Engineer: The target is a DUF1653 domain-containing protein, with this sequence: MSLEIGRYRHYKGNEYEVIGVAKHSEDETELVVYRPLYGERALWVRPLSMFIETVKVNGETIPRFMYIG

The starting binder is a nanobody: QLQLVESGGGLVQAGGSMRLSCAASGTISEYFMGWHRQAPGKQRELVAKIFSDWTDYDDSVKGRFTISRDNTKNTVYLQMNSLKVEDTAVYYCAARSATRARFDYWGQGTQVTVSS

The predicted pose of the binder on its target:
Amino acid sequence: MSLEIGRYRHYKGNEYEVIGVAKHSEDETELVVYRPLYGERALWVRPLSMFIETVKVNGETIPRFMYIG
Amino acid sequence: QLQLVESGGGLVQAGGSMRLSCAASGTISEYFMGWHRQAPGKQRELVAKIFSDWTDYDDSVKGRFTISRDNTKNTVYLQMNSLKVEDTAVYYCAARSATRARFDYWGQGTQVTVSS
Repeated sequence: MSLEIGRYRHYKGNEYEVIGVAKHSEDETELVVYRPLYGERALWVRPLSMFIETVKVNGETIPRFMYIG
Repeated sequence: QLQLVESGGGLVQAGGSMRLSCAASGTISEYFMGWHRQAPGKQRELVAKIFSDWTDYDDSVKGRFTISRDNTKNTVYLQMNSLKVEDTAVYYCAARSATRARFDYWGQGTQVTVSS
């Protein structure tokens, strides 16, 4: 599964850069490698399924992260 | 399968205003929505885009065009002010999913003609 590399907006407004998708070496689950475009810009990982899921906000279903470029 | 239908186009004099509407067949809250335009002999270009309350515009329309949406009506709008002859084009509403770069859903377009 490929995920667009580049800039994403979180539904709460902060922006992140997705570096790529890695495999966890112990169980081969996929992890999104990304960093905030604010603050220290440290690298973070999140399971791919949680990165691409939707959330409910005020009764509306919206993406947790939206690719913006 | 999301269906998109544009309306509101027509003839307008330079300096005038026009509002386009894009009615969707279903819920649009999960989609990145955009307005594209294609002038005769030119490539289709994205001029305005909206997701939730985030908007962005091509430099050629900044300050003149405003994109907005009404999720309760599944409708996206493009308010076009201070129109110029070079804004003449077929305007298309489009949608893409959150994790894709490509717009997969397109309307049939509405003609906007700006004349002196």

Where is the site?

Analyst: It lies mostly on target strands, around R9 and from E60 to Y67. Nanobody numbering here is sequential, not an antibody scheme. Every structure and binding outcome is computed rather than measured.

Engineer: The first step changes the binder's S to D at position 29 and S to V at position 97. S29, in CDR1, touches target E60 and hydrogen-bonds to the T61 backbone; S97, in CDR3, grazes target M66. Does this strengthen or weaken the complex?

Analyst: It is predicted to weaken it. No reliable pose emerges; aspartate may repel target E60.

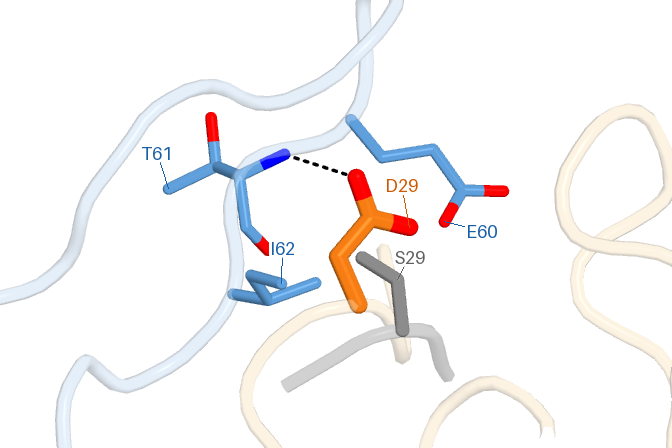
S to D at position 29 beside target E60 and T61, with the old side chain gray, the new orange and the target blue. Dashes in these pictures mark polar contacts in a single prediction; only those that persist from model to model count as bonds in the text.

Engineer: Next come S to E at position 29 and R to Y at position 96. Binder R96 lies against target Y67 and hydrogen-bonds to its backbone. Is this a predicted improvement?

Analyst: No, a step backward, with uncertain placement. Another acid near target E60, or losing arginine's hydrogen bond, could be responsible.

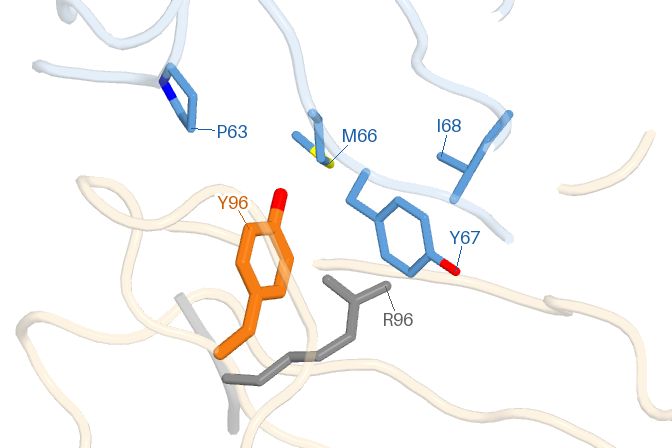
R to Y at position 96, with target M66 and Y67.

Engineer: Take E to Y at position 30 and F to I at position 32. E30 touches target T54 and T61, and F32 touches target M66. How well does this bind?

Analyst: Probably less well than before. The model finds no dependable pose, so contacts cannot explain why.

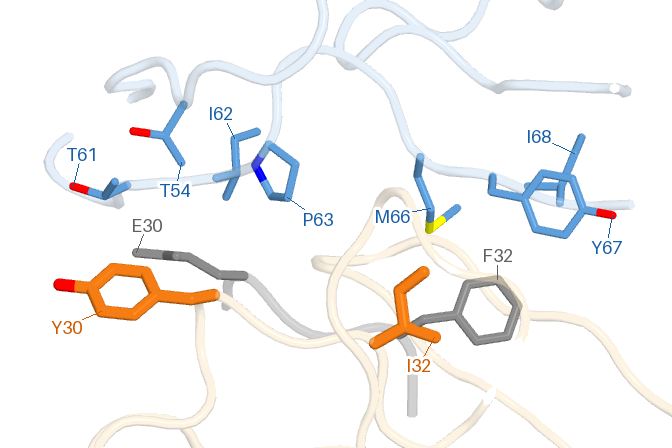
E to Y at position 30 and F to I at position 32, with target T54, T61 and M66.

Engineer: In CDR2, D53 forms a salt bridge with target R9, while W54 rests on target R9 and I68. What happens with D to E at position 53 and W to E at position 54?

Analyst: Binding probably deteriorates. The pose is unresolved, but extra charge may be a poor substitute for a ring lying against arginine.

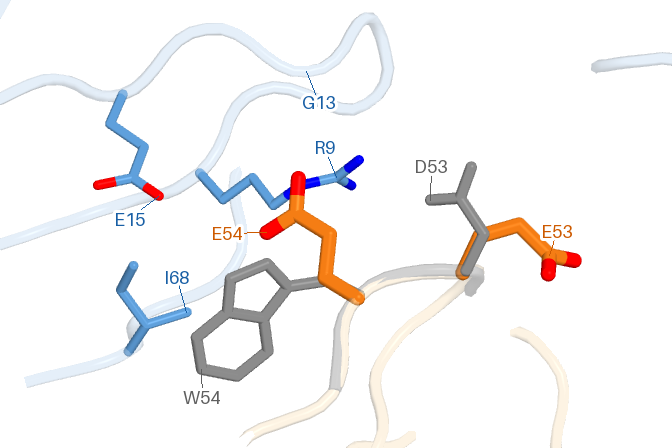
D to E at position 53 and W to E at position 54, overlaid on the earlier pose near target R9 and I68.

Engineer: Choose a label for W to I at position 54 with R to N at position 100: beneficial, detrimental or neutral. R100 only brushes target E4 and Y67.

Analyst: Detrimental, in the prediction, and without a trustworthy pose. Isoleucine is hydrophobic but may lack the flat face that suits target R9.

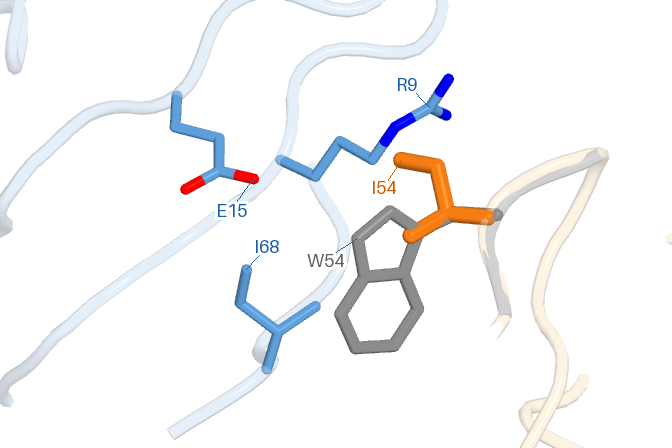
W to I at position 54, overlaid on the earlier pose near target R9 and I68.

Engineer: Still on the starting design, would E to L at position 30 and F to W at position 51 compromise the hold? F51 contacts target P63 and M66.

Analyst: Unlikely; the predicted hold tightens, making this the current lead. L30 touches target T61, and W51 adds target R9, H10 and Y11 to the old contacts. The larger ring plausibly bridges both target segments. Binder T99 gains a backbone hydrogen bond to target E4, although binder D53 loses its salt bridge.

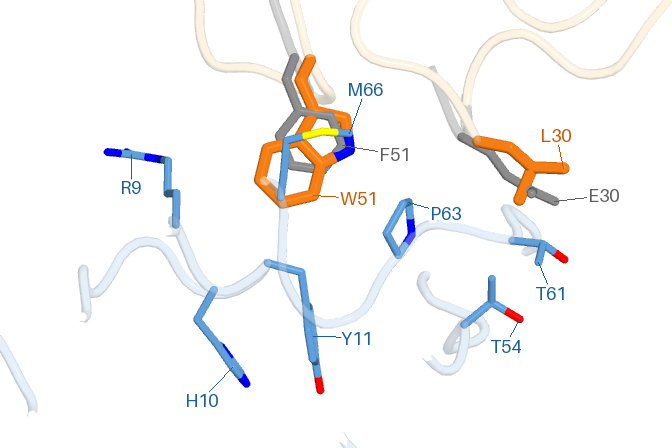
F to W at position 51 and E to L at position 30, with target R9, H10, Y11 and T61.

Engineer: From those contacts, do L to Y at position 30 and W to F at position 51 strengthen or weaken the complex?

Analyst: They weaken the modelled complex greatly, leaving no clear pose. Phenylalanine presumably gives up tryptophan's reach, and tyrosine may fit poorly.

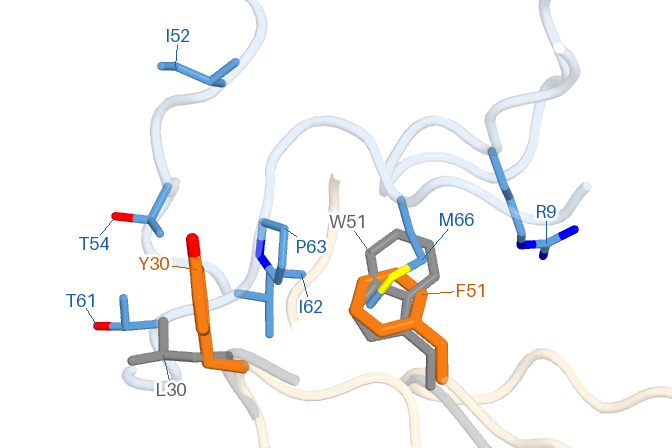
W to F at position 51 and L to Y at position 30, with target R9, T61 and P63.

Engineer: Are S to F at position 97 and A to Y at position 101 predicted to improve on the current lead? S97 skims target M66; A101 sits against target E4 and Y67.

Analyst: No, a large step backward. Placement is uncertain; two bulky rings may crowd or reshape CDR3.

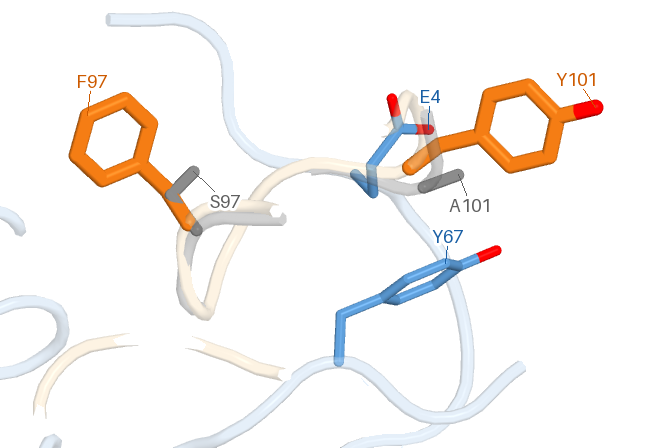
A to Y at position 101 and S to F at position 97, with target E4 and Y67.

Engineer: How well does it bind after S to G at position 29 and D to A at position 104? S29 hydrogen-bonds to the target T61 backbone; D104 has no consistent partner.

Analyst: Probably better than before, and both mutations carry forward. G29 only grazes target E60 through P63, and A104 makes no lasting contact. Contacts don't explain the gain, though glycine might let CDR1 settle differently.

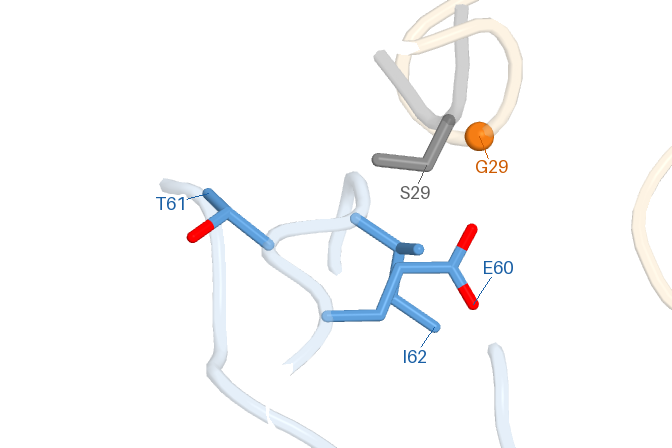
S to G at position 29, with target E60, T61 and I62.

Engineer: What happens with L to V at position 30 and T to A at position 99? L30 now touches target T61 and I62, and T99 touches target L3 and I52.

Analyst: Binding probably deteriorates. V30 keeps only target T61, and A99 only the backbone bond to target E4. Both shorter side chains appear to surrender useful hydrophobic packing.

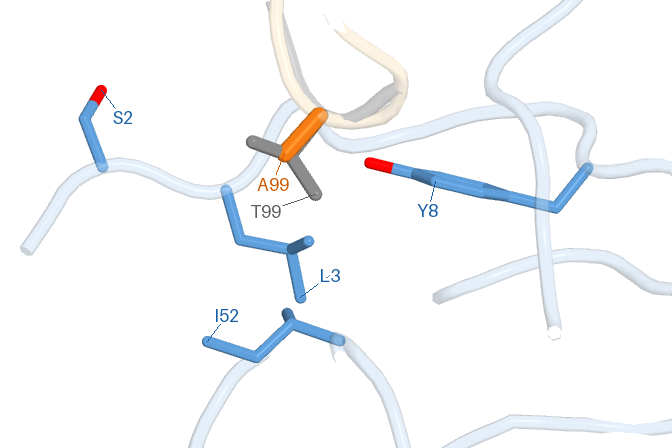
T to A at position 99, with target L3 and I52.

Engineer: Label F to K at position 32 with W to D at position 54. F32 meets target M66 and I68; W54 meets target R9 and I68.

Analyst: Strongly detrimental, as predicted by the model. D54 forms a salt bridge with target R9, but K32 hardly reaches target M66 and Y67, and binder W51 loses target R9, H10 and Y11. The charge pair apparently cannot repay the lost packing.

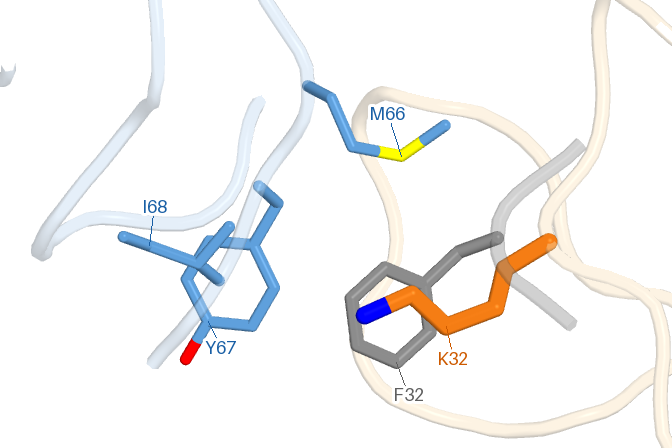
F to K at position 32, with target M66, Y67 and I68.

Engineer: Would W to F at position 51 and S to G at position 97 compromise the hold? W51 spans both target segments, while S97 just brushes target M66.

Analyst: Yes, likely severely. F51 retains only target P63 and M66. Binder L30 gains target T54, binder T99 trades target I52 for Y8, and binder A98 loses target M66. The smaller ring may be the cause, though glycine could also loosen CDR3.

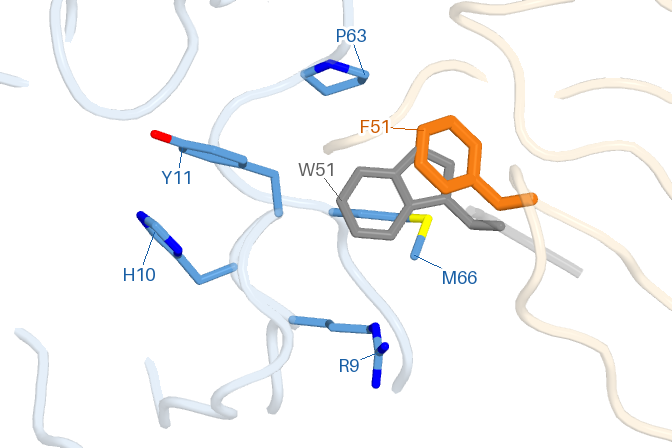
W to F at position 51, with target R9, H10, Y11, P63 and M66.

Engineer: Consider G to R at position 29 and A to K at position 98. G29 makes only glancing contacts; A98 nestles against target P63 and M66 and pairs backbones with Y67. Stronger or weaker?

Analyst: Predicted to be much weaker, with no convincing pose. A long, charged lysine may not fit that nonpolar spot, and arginine may disturb CDR1.

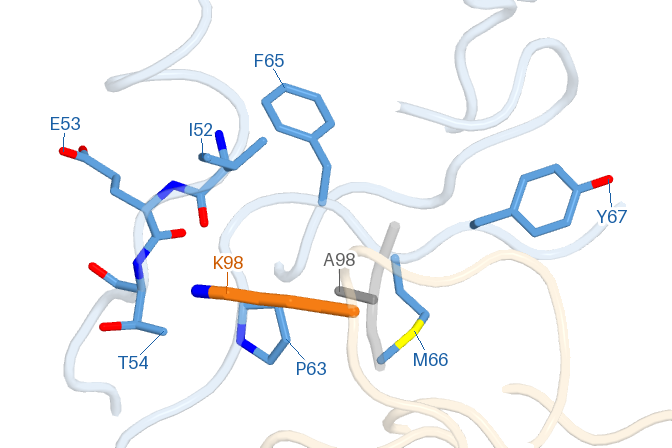
A to K at position 98, overlaid on the earlier pose near target P63, M66 and Y67.

Engineer: Are F to L at position 32 and W to Y at position 54 a predicted improvement? The old rings share target I68, with F32 also on target M66 and W54 on target R9.

Analyst: Yes, and this becomes the current lead. L32 keeps target M66, Y54 keeps target R9 and I68, and binder K49 gains a hydrogen bond to the I68 backbone. Trimming bulk while preserving the chemistry may allow a closer approach.

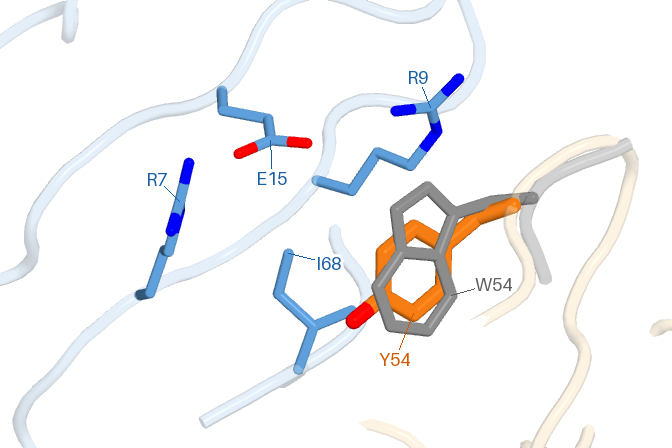
W to Y at position 54, with target R9 and I68.

Engineer: On this background, how well does it bind after L to Y at position 30 and W to F at position 51? L30 still touches target T61 and I62, and W51 both segments.

Analyst: Probably less well than before. Y30 shifts to target T54 and P63, and the binder's G29 backbone bonds to target E60. F51 loses target R9, H10 and Y11, which may outweigh that gain.

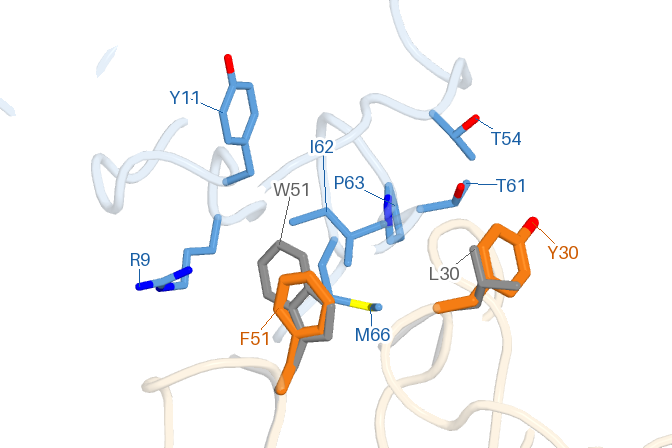
W to F at position 51 and L to Y at position 30, with target R9, Y11, T54 and P63.

Engineer: What happens if those same residues instead change L to V at position 30 and W to Y at position 51?

Analyst: Binding probably deteriorates. V30 loses target I62. Y51 contacts target P63 and M66 and hydrogen-bonds to the P63 backbone, but that bond seemingly cannot replace the broader packing.

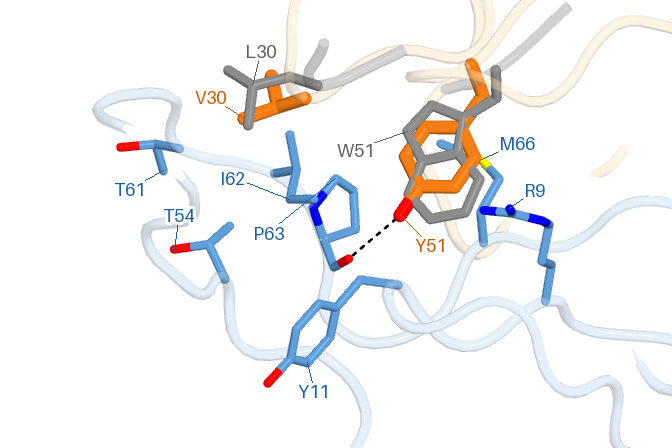
W to Y at position 51 and L to V at position 30, with target T61, I62, P63 and M66.

Engineer: And which label fits L to D at position 30 with W to Y at position 51, starting from the same contacts?

Analyst: Predicted to be strongly detrimental. Y51 behaves as before, but D30 scarcely touches the target, and binder R69 loses a salt bridge with target E60. Only position 30 differs from the previous variant, so aspartate accounts for the extra drop, perhaps by placing charge beside target I62 and the acidic E60.

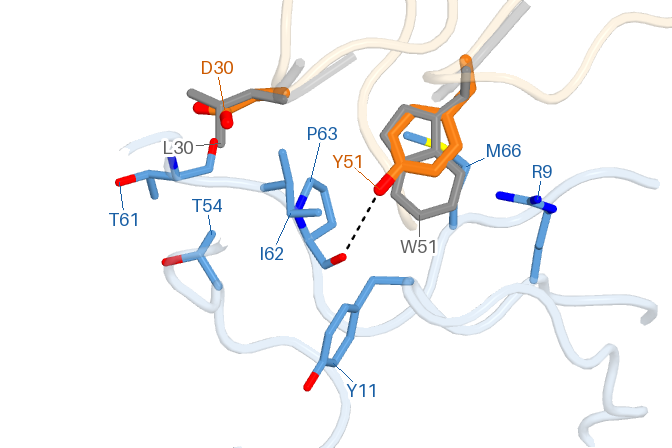
W to Y at position 51 and L to D at position 30, with target T61, I62, P63 and M66.

Engineer: Would A to M at position 98 and A to N at position 101 compromise the hold? A98 lies on target P63 and M66, and A101 on target E4 and Y67.

Analyst: Yes, the expected loss is large. Yet both positions keep their contacts, and M98 adds target I52. The contacts offer no explanation; strain from larger side chains is one possibility.

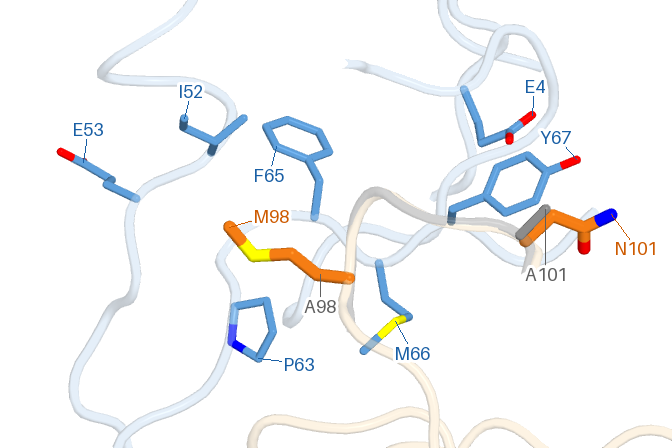
A to M at position 98 and A to N at position 101, with target E4, I52, M66 and Y67.

Engineer: Which design is best overall?

Analyst: The one carrying G29, L30, L32, W51, Y54 and A104. It is predicted to bind far better than the start, with a confidently modelled interface: QLQLVESGGGLVQAGGSMRLSCAASGTIGLYLMGWHRQAPGKQRELVAKIWSDYTDYDDSVKGRFTISRDNTKNTVYLQMNSLKVEDTAVYYCAARSATRARFAYWGQGTQVTVSS

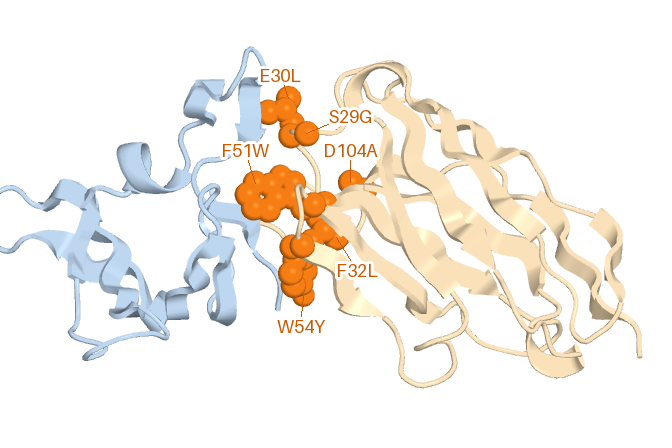
The final complex, with the target pale blue, the binder pale orange and side chains that differ from the start as orange spheres.

Engineer: What does this target want from a binder?

Analyst: Mutations come in pairs here, so individual preferences are mostly inferred. The predictions favor tryptophan at binder position 51, linking target R9, H10 and Y11 with P63 and M66. Around it they favor an aromatic ring at 54 against target R9 and I68, leucine at 30 against target T61 and I62, and leucine at 32 on target M66.

In CDR3 they favor small alanines at 98 and 101, threonine at 99 reaching target L3 and I52, and arginine at 96 bonding to the target Y67 backbone. Polar contacts complete the best model: binder K49 with the target I68 backbone, binder D53 once again with target R9, and binder R69 and N71 with target E60.

The predictions disfavor variants with charge at binder positions 29, 32 or 54, aspartate at 30, a smaller ring at 51, or added bulk at 97, 98 and 101. On this surface, a new salt bridge or hydrogen bond seems a poor trade for lost packing.